# Minibinder variants against a probable molybdenum cofactor guanylyltransferase

The target was a probable molybdenum cofactor guanylyltransferase from Actinomycetes.

Target sequence: MAEFAAVVLAGGRARRLGGVDKLLLPIAGRTLLDRTLDAVAAADPLVVVGPRRTTARPVRWTAEDPPGGGPLAGLQAGLARLPLEARVVAVLAGDHPHLTPATITRLLDALRAAPEAAGAVLSDSGERLQWLVGVWRAGALREAMPADVRNRPLRAVLAPLAPLTVPAIEAEASDVDTPEDLRRADPTSE

Starting binder: DNEDYDELYEMLEYAFEKAIKTKDPNYEKLLKNFYKEVFEMLKNNPDLKEYLKKFQKLYEDYKSQ

Predicted starting complex, target first:
Amino acid sequence: MAEFAAVVLAGGRARRLGGVDKLLLPIAGRTLLDRTLDAVAAADPLVVVGPRRTTARPVRWTAEDPPGGGPLAGLQAGLARLPLEARVVAVLAGDHPHLTPATITRLLDALRAAPEAAGAVLSDSGERLQWLVGVWRAGALREAMPADVRNRPLRAVLAPLAPLTVPAIEAEASDVDTPEDLRRADPTSE
Amino acid sequence: DNEDYDELYEMLEYAFEKAIKTKDPNYEKLLKNFYKEVFEMLKNNPDLKEYLKKFQKLYEDYKSQ
Repeated sequence: MAEFAAVVLAGGRARRLGGVDKLLLPIAGRTLLDRTLDAVAAADPLVVVGPRRTTARPVRWTAEDPPGGGPLAGLQAGLARLPLEARVVAVLAGDHPHLTPATITRLLDALRAAPEAAGAVLSDSGERLQWLVGVWRAGALREAMPADVRNRPLRAVLAPLAPLTVPAIEAEASDVDTPEDLRRADPTSE
Repeated sequence: DNEDYDELYEMLEYAFEKAIKTKDPNYEKLLKNFYKEVFEMLKNNPDLKEYLKKFQKLYEDYKSQ
């Protein structure tokens, strides 16, 4: 039995760049989505929320209802696909190519050391919390989910849970939105 | 608007340059598939004709390598 499940949010506006699916952009022979999924390769199950795509790893697909409902609706859809036995869930956006299994382990370790905490999230060098890079107790997430998830910011539901913060190392917290981000994510860049 | 397409162009330009250098067939396959999606999006929007030409030239330059 895996120690955690994962829900990767891969739908909605955040995945688009000029109307194109940014998560399929390859860097050094791997898509952004696949690089993010590598960080949670040990998860069981591994659920991806959004339109189906070819992935290097087998994943379980689902979608928010209605489509375009936003990241909170995506989280609801992903949680619905987890078995009740899954006690801990990593929740990630799909465009974080710098995350590693070690990043996830550090978040899991923080949560284990604090039995009363609902979750742990990464913070960047500006001390900004990365609400879509974290691990959570599944029960706490389910209890916090509002009846209506449409058009509600994910942060408004997660922040009251007062998660632990874990400082990012190097560029761990970075997503890819710009050409400079792309170059930074490429291990072969010179 | 136009900033999004300029950034997309720059990202593709970088990616094609790296594909030429690495000569990895899997990388080339993924990148051609991504370009196809960009091409179809631009082709389906008549307001983006100049971008369509620009991206087509980028791809043709890559193919000529």

All structures and changes in binding described here came from computation, not measurement.

## Helix 2 and the target's P26–T31 loop

The first variant made the swap L30->F in binder helix 2, where leucine lay against target P26 and T31. For this binder, the swap was predicted to hinder binding severely. No reliable bound arrangement emerged, possibly because the ring was too bulky to fit against the loop.

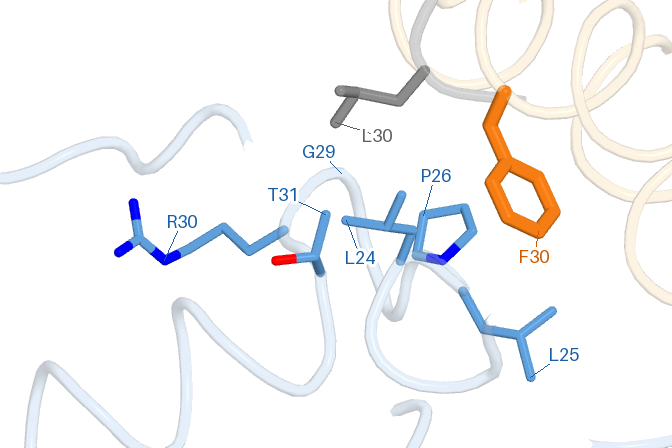
L30->F beside target P26 and T31, with the old side chain in gray, the new one in orange and target residues in blue. Only one of the repeated predictions is pictured each time, with dashes for its possible hydrogen bonds; the text counts only contacts that most of the models share.

The next variant combined D4->E and Y27->M. Binder D4 had only grazed target L17 and G18, while Y27 rested on target P26, A28 and G29. The modelled grip was far tighter than before, and this variant became the parent sequence, the base for further swaps. E4 settled against target G18, M27 kept the tyrosine's partners, and binder L30 added target G29 and R30, although binder E37 left target V20. Flexible methionine may have let helix 2 sit closer, but this variant could not separate the two swaps.

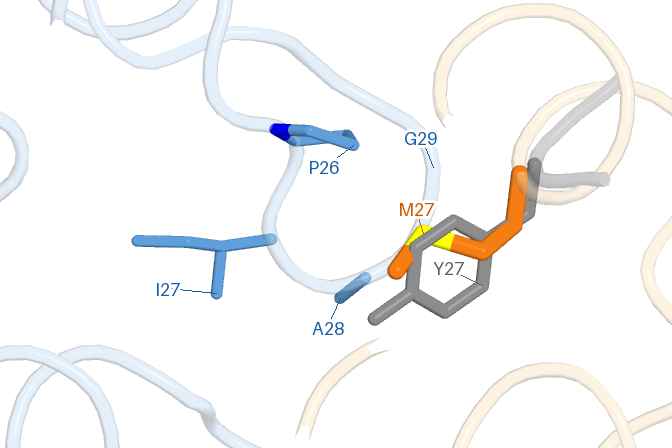
Y27->M beside target P26, I27, A28 and G29.

D24->G altered a binder loop residue that just brushed target A28 and G29. The binder bearing it was predicted to stick far worse than the parent sequence. G24 made no lasting contact, binder M27 lost target A28, and binder L30 lost target G29 and R30, despite gains along helix 1. Aspartate often caps the start of a helix, so glycine may have loosened the turn that positioned helix 2.

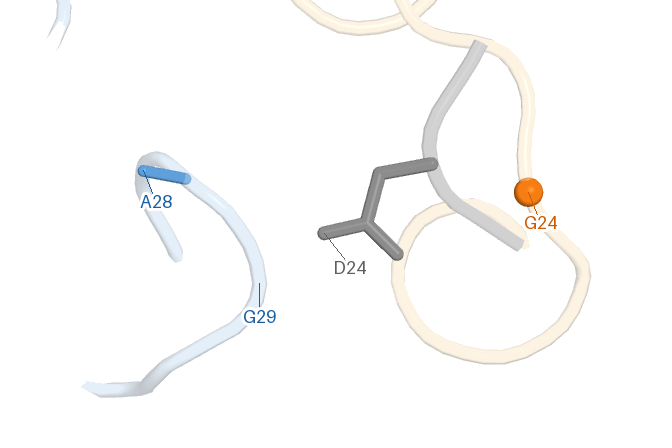
D24->G near target A28 and G29.

## Helix 1, from target L17 to D186

L8->F enlarged a binder side chain that touched target L17. In the predictions, it underperformed the parent sequence by a wide margin. F8 reached both L17 and V20 on the target, and binder K18 gained a salt bridge to target D186, so the contacts did not explain the loss.

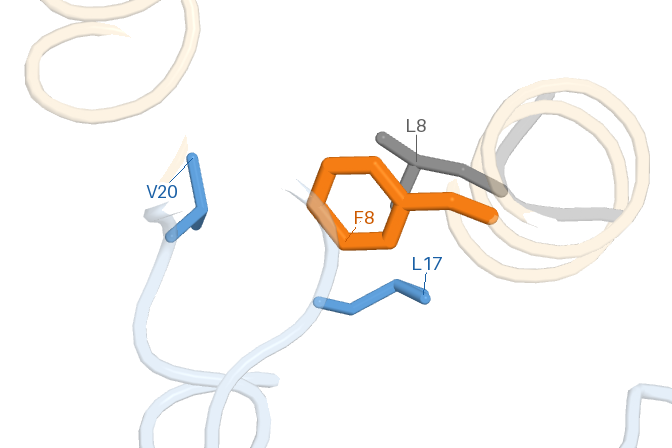
L8->F beside target L17 and V20.

Y14->H replaced a binder tyrosine that lay on target L182, R183 and D186 and hydrogen-bonded to D186. The swap was expected to leave affinity about intact, and the parent sequence was retained. Histidine still met L182 and R183 and kept the hydrogen bond, suggesting that a smaller polar ring could do much the same job.

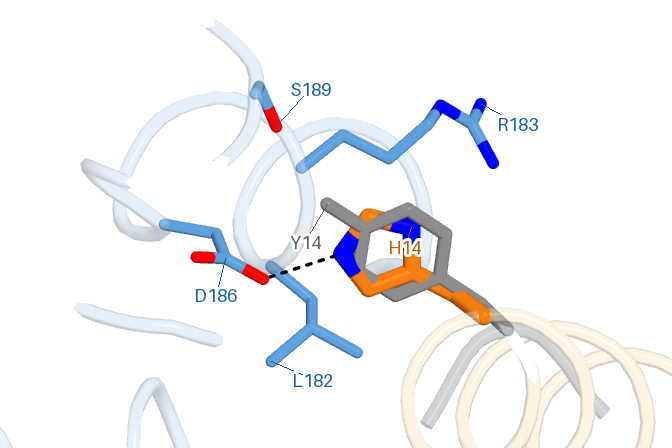
Y14->H with target L182, R183, D186 and S189.

## The hydrophobic patch around target L24

F34->V shrank a helix 2 residue that spanned target V20, L24, L25 and P26. This was computed to hinder binding greatly. Valine reached only L24, and binder Y14 lost its contact with target L182. The large ring was probably needed to cover this patch and shield it from water.

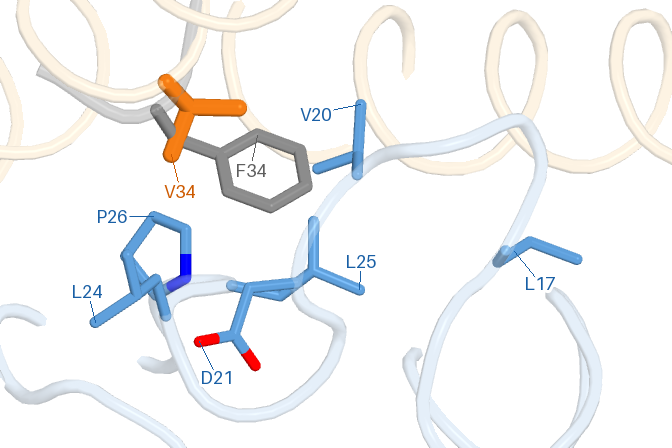
F34->V among target V20, L24, L25 and P26.

## The edges of the interface

E4->D and E10->Q were tried together. Binder E4 had touched target G18, while E10 lay on target P179 and formed a salt bridge with R183. The predicted grip was scarcely tighter or looser than before, and neither swap was kept. D4 only skimmed target L17 and G18, and Q10 stayed on P179 without the salt bridge. Both glutamates thus seemed dispensable, which pointed indirectly to M27 as the main source of the earlier gain.

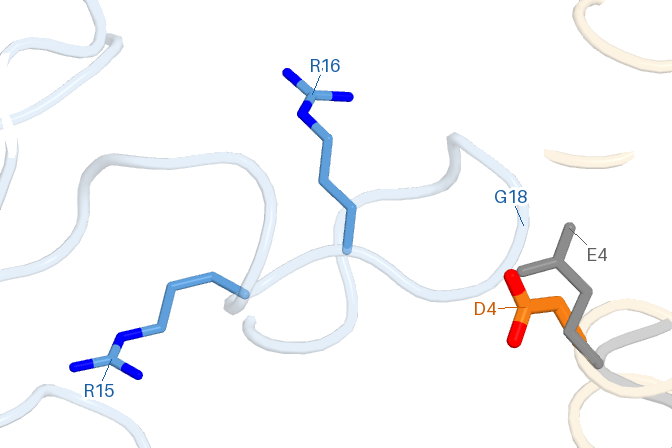
E4->D near target R15, R16 and G18.

Another pair, E4->Y and N26->L, replaced the binder glutamate on target G18 and an asparagine that hydrogen-bonded to the backbone of target G29. This binder was modelled as sticking much worse than the parent sequence. Y4 met target A14 and L17 and bonded to the V20 backbone, while L26 hardly reached G29. Binder E7 and M11 picked up target K22, but binder Y5 lost target G18 and binder L30 lost target R30 and T31. The binder appeared to have shifted, and either swap could have been responsible.

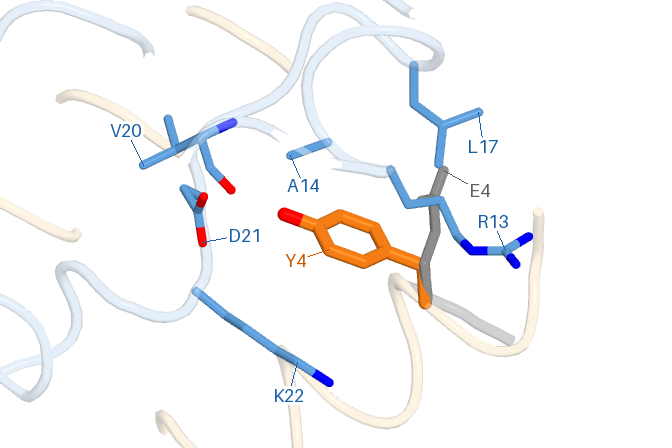
E4->Y near target A14, L17, V20 and K22, with the old binder overlaid on the new pose.

## Around target P26 and T188

L30->I changed the branching of a binder side chain that now touched target P26, G29, R30 and T31. It outperformed the parent sequence in the predictions and was carried forward. Isoleucine kept the same partners, binder M11 gained target L25, and binder E37 gained target L24, while binder N26 lost its hydrogen bond. Taken with the phenylalanine result, this suggested a snug site suited to a medium aliphatic side chain and sensitive to its shape.

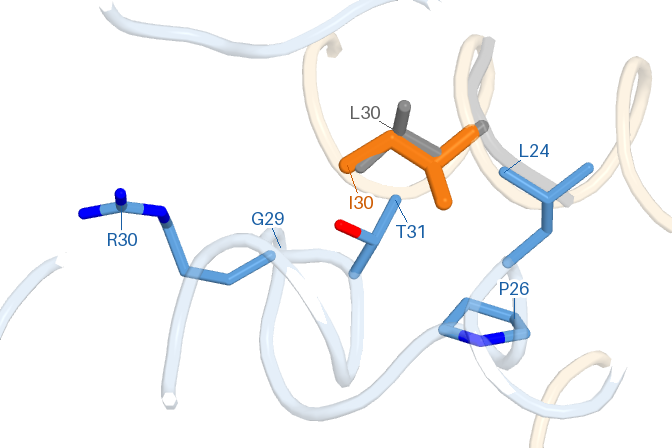
L30->I with target L24, P26, G29, R30 and T31.

K18->H removed a helix 1 lysine that lay along target T188 and hydrogen-bonded to both its side chain and its backbone. The swap was expected to lower affinity sharply. The binder could not be placed with confidence, perhaps because histidine lacked the reach and steady positive charge of lysine.

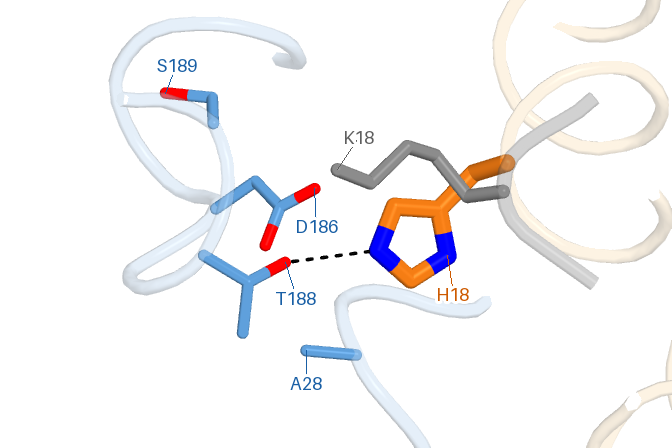
K18->H near target A28, D186, T188 and S189.

L31->H put a polar ring where a binder leucine rested on target P26. For this binder, it was predicted to hinder binding badly. There was no dependable complex to inspect, but partly burying histidine against a nonpolar proline may have been costly.

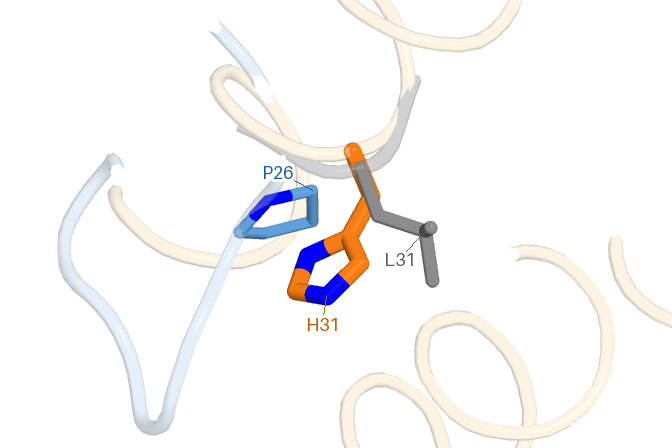
L31->H beside target P26.

## Along helix 2

V38->I added one carbon to a binder residue touching target V20. The computed grip was far looser than before. I38 still met V20 and binder M41 gained target G18, so the contacts offered no clear cause. Crowding was one possibility.

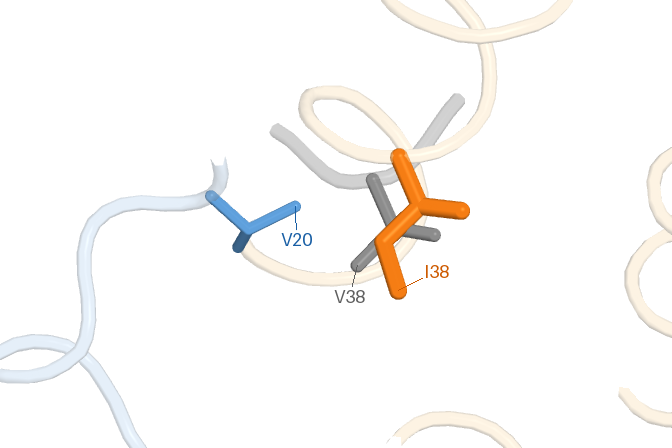
V38->I beside target V20.

N26->Y replaced a binder asparagine that by then only brushed target G29. The resulting binder was predicted to stick far worse than the parent sequence. Y26 reached target D34, T55 and A56, hydrogen-bonding to D34 and the A56 backbone. Helix 1 gained some contacts too, but its E4, M11 and K18 no longer rested on target G18, L17 and T188, respectively. Engaging the new patch may have pulled the binder out of its original seat.

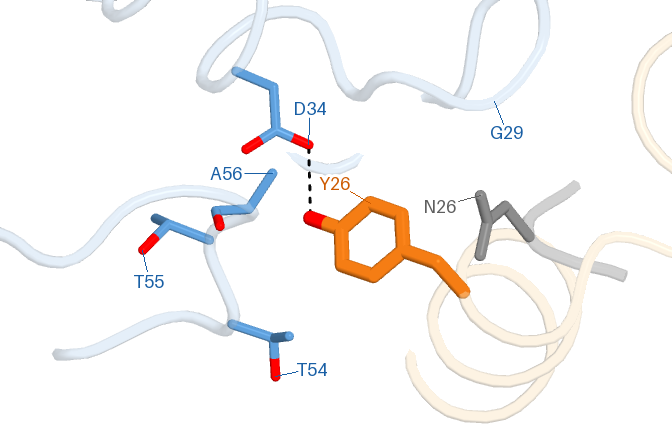
N26->Y with target G29, D34, T55 and A56.

## Helix 1 near target L17 and P179

E7->I exchanged a charged binder residue on target P179 for a hydrophobic one. Its predicted binding surpassed that of the parent sequence, and the swap was kept. I7 bridged target L17 and P179, and binder E4 gained a hydrogen bond to the target G18 backbone, while binder E37 left target L24. Isoleucine probably suited the space between two nonpolar residues better than a carboxylate did.

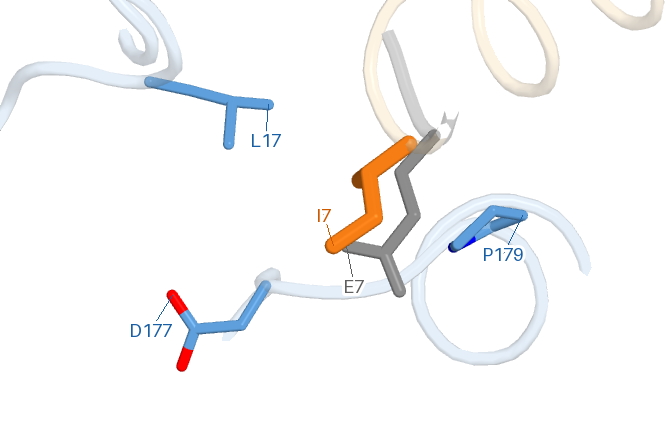
E7->I with target L17, D177 and P179.

L8->Y replaced the neighbouring binder leucine, which in this parent sequence touched target V20. The swap was expected to reduce affinity greatly, and it yielded no trustworthy bound structure. Since phenylalanine had also fared poorly here, ring bulk was a likelier cause than the hydroxyl alone.

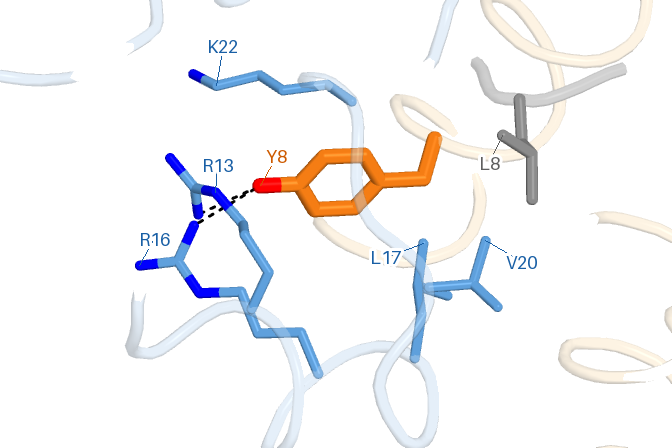
L8->Y near target L17, V20 and K22.

## The whole interface

The best design carried D4->E, E7->I, Y27->M and L30->I. It was predicted to bind far better than the start, with a confidently modelled interface.

Final binder: DNEEYDILYEMLEYAFEKAIKTKDPNMEKILKNFYKEVFEMLKNNPDLKEYLKKFQKLYEDYKSQ

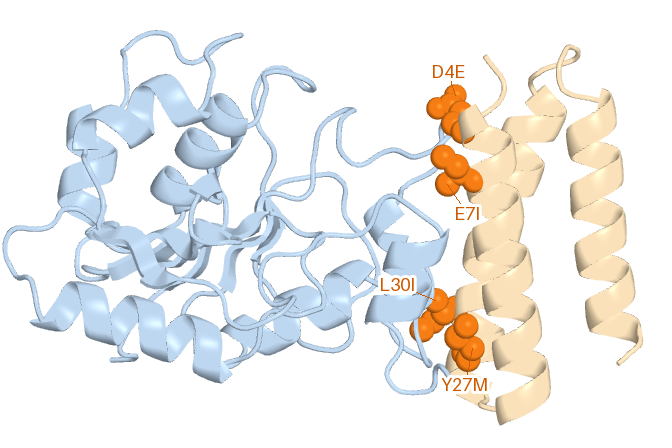
The final complex, with the target in pale blue, the binder in pale orange and side chains that differ from the start as orange spheres.

The predictions favored a closely fitted hydrophobic face across both binder helices. On helix 1, this meant an aliphatic residue at position 7 between target L17 and P179, and leucine at 8. Binder M11, never varied, spanned target L17, L25, T178, P179 and L182. On helix 2, the preferred residues were isoleucine at 30, leucine at 31 and probably methionine at 27, all around target P26, with a large ring at 34 and a small valine at 38 on target V20.

Among polar binder positions, the predictions favored lysine at 18 for target T188, a hydrogen-bonding ring at 14 for target D186, and aspartate at loop position 24. Conservative swaps at 4 and 10 were tolerated together. The choices to avoid were aromatics at 8, 26 or 30, histidine at 18 or 31, glycine at 24, a smaller residue at 34 and a larger one at 38. Extra contacts alone were a poor guide, since several variants gained them and were still predicted to bind much worse.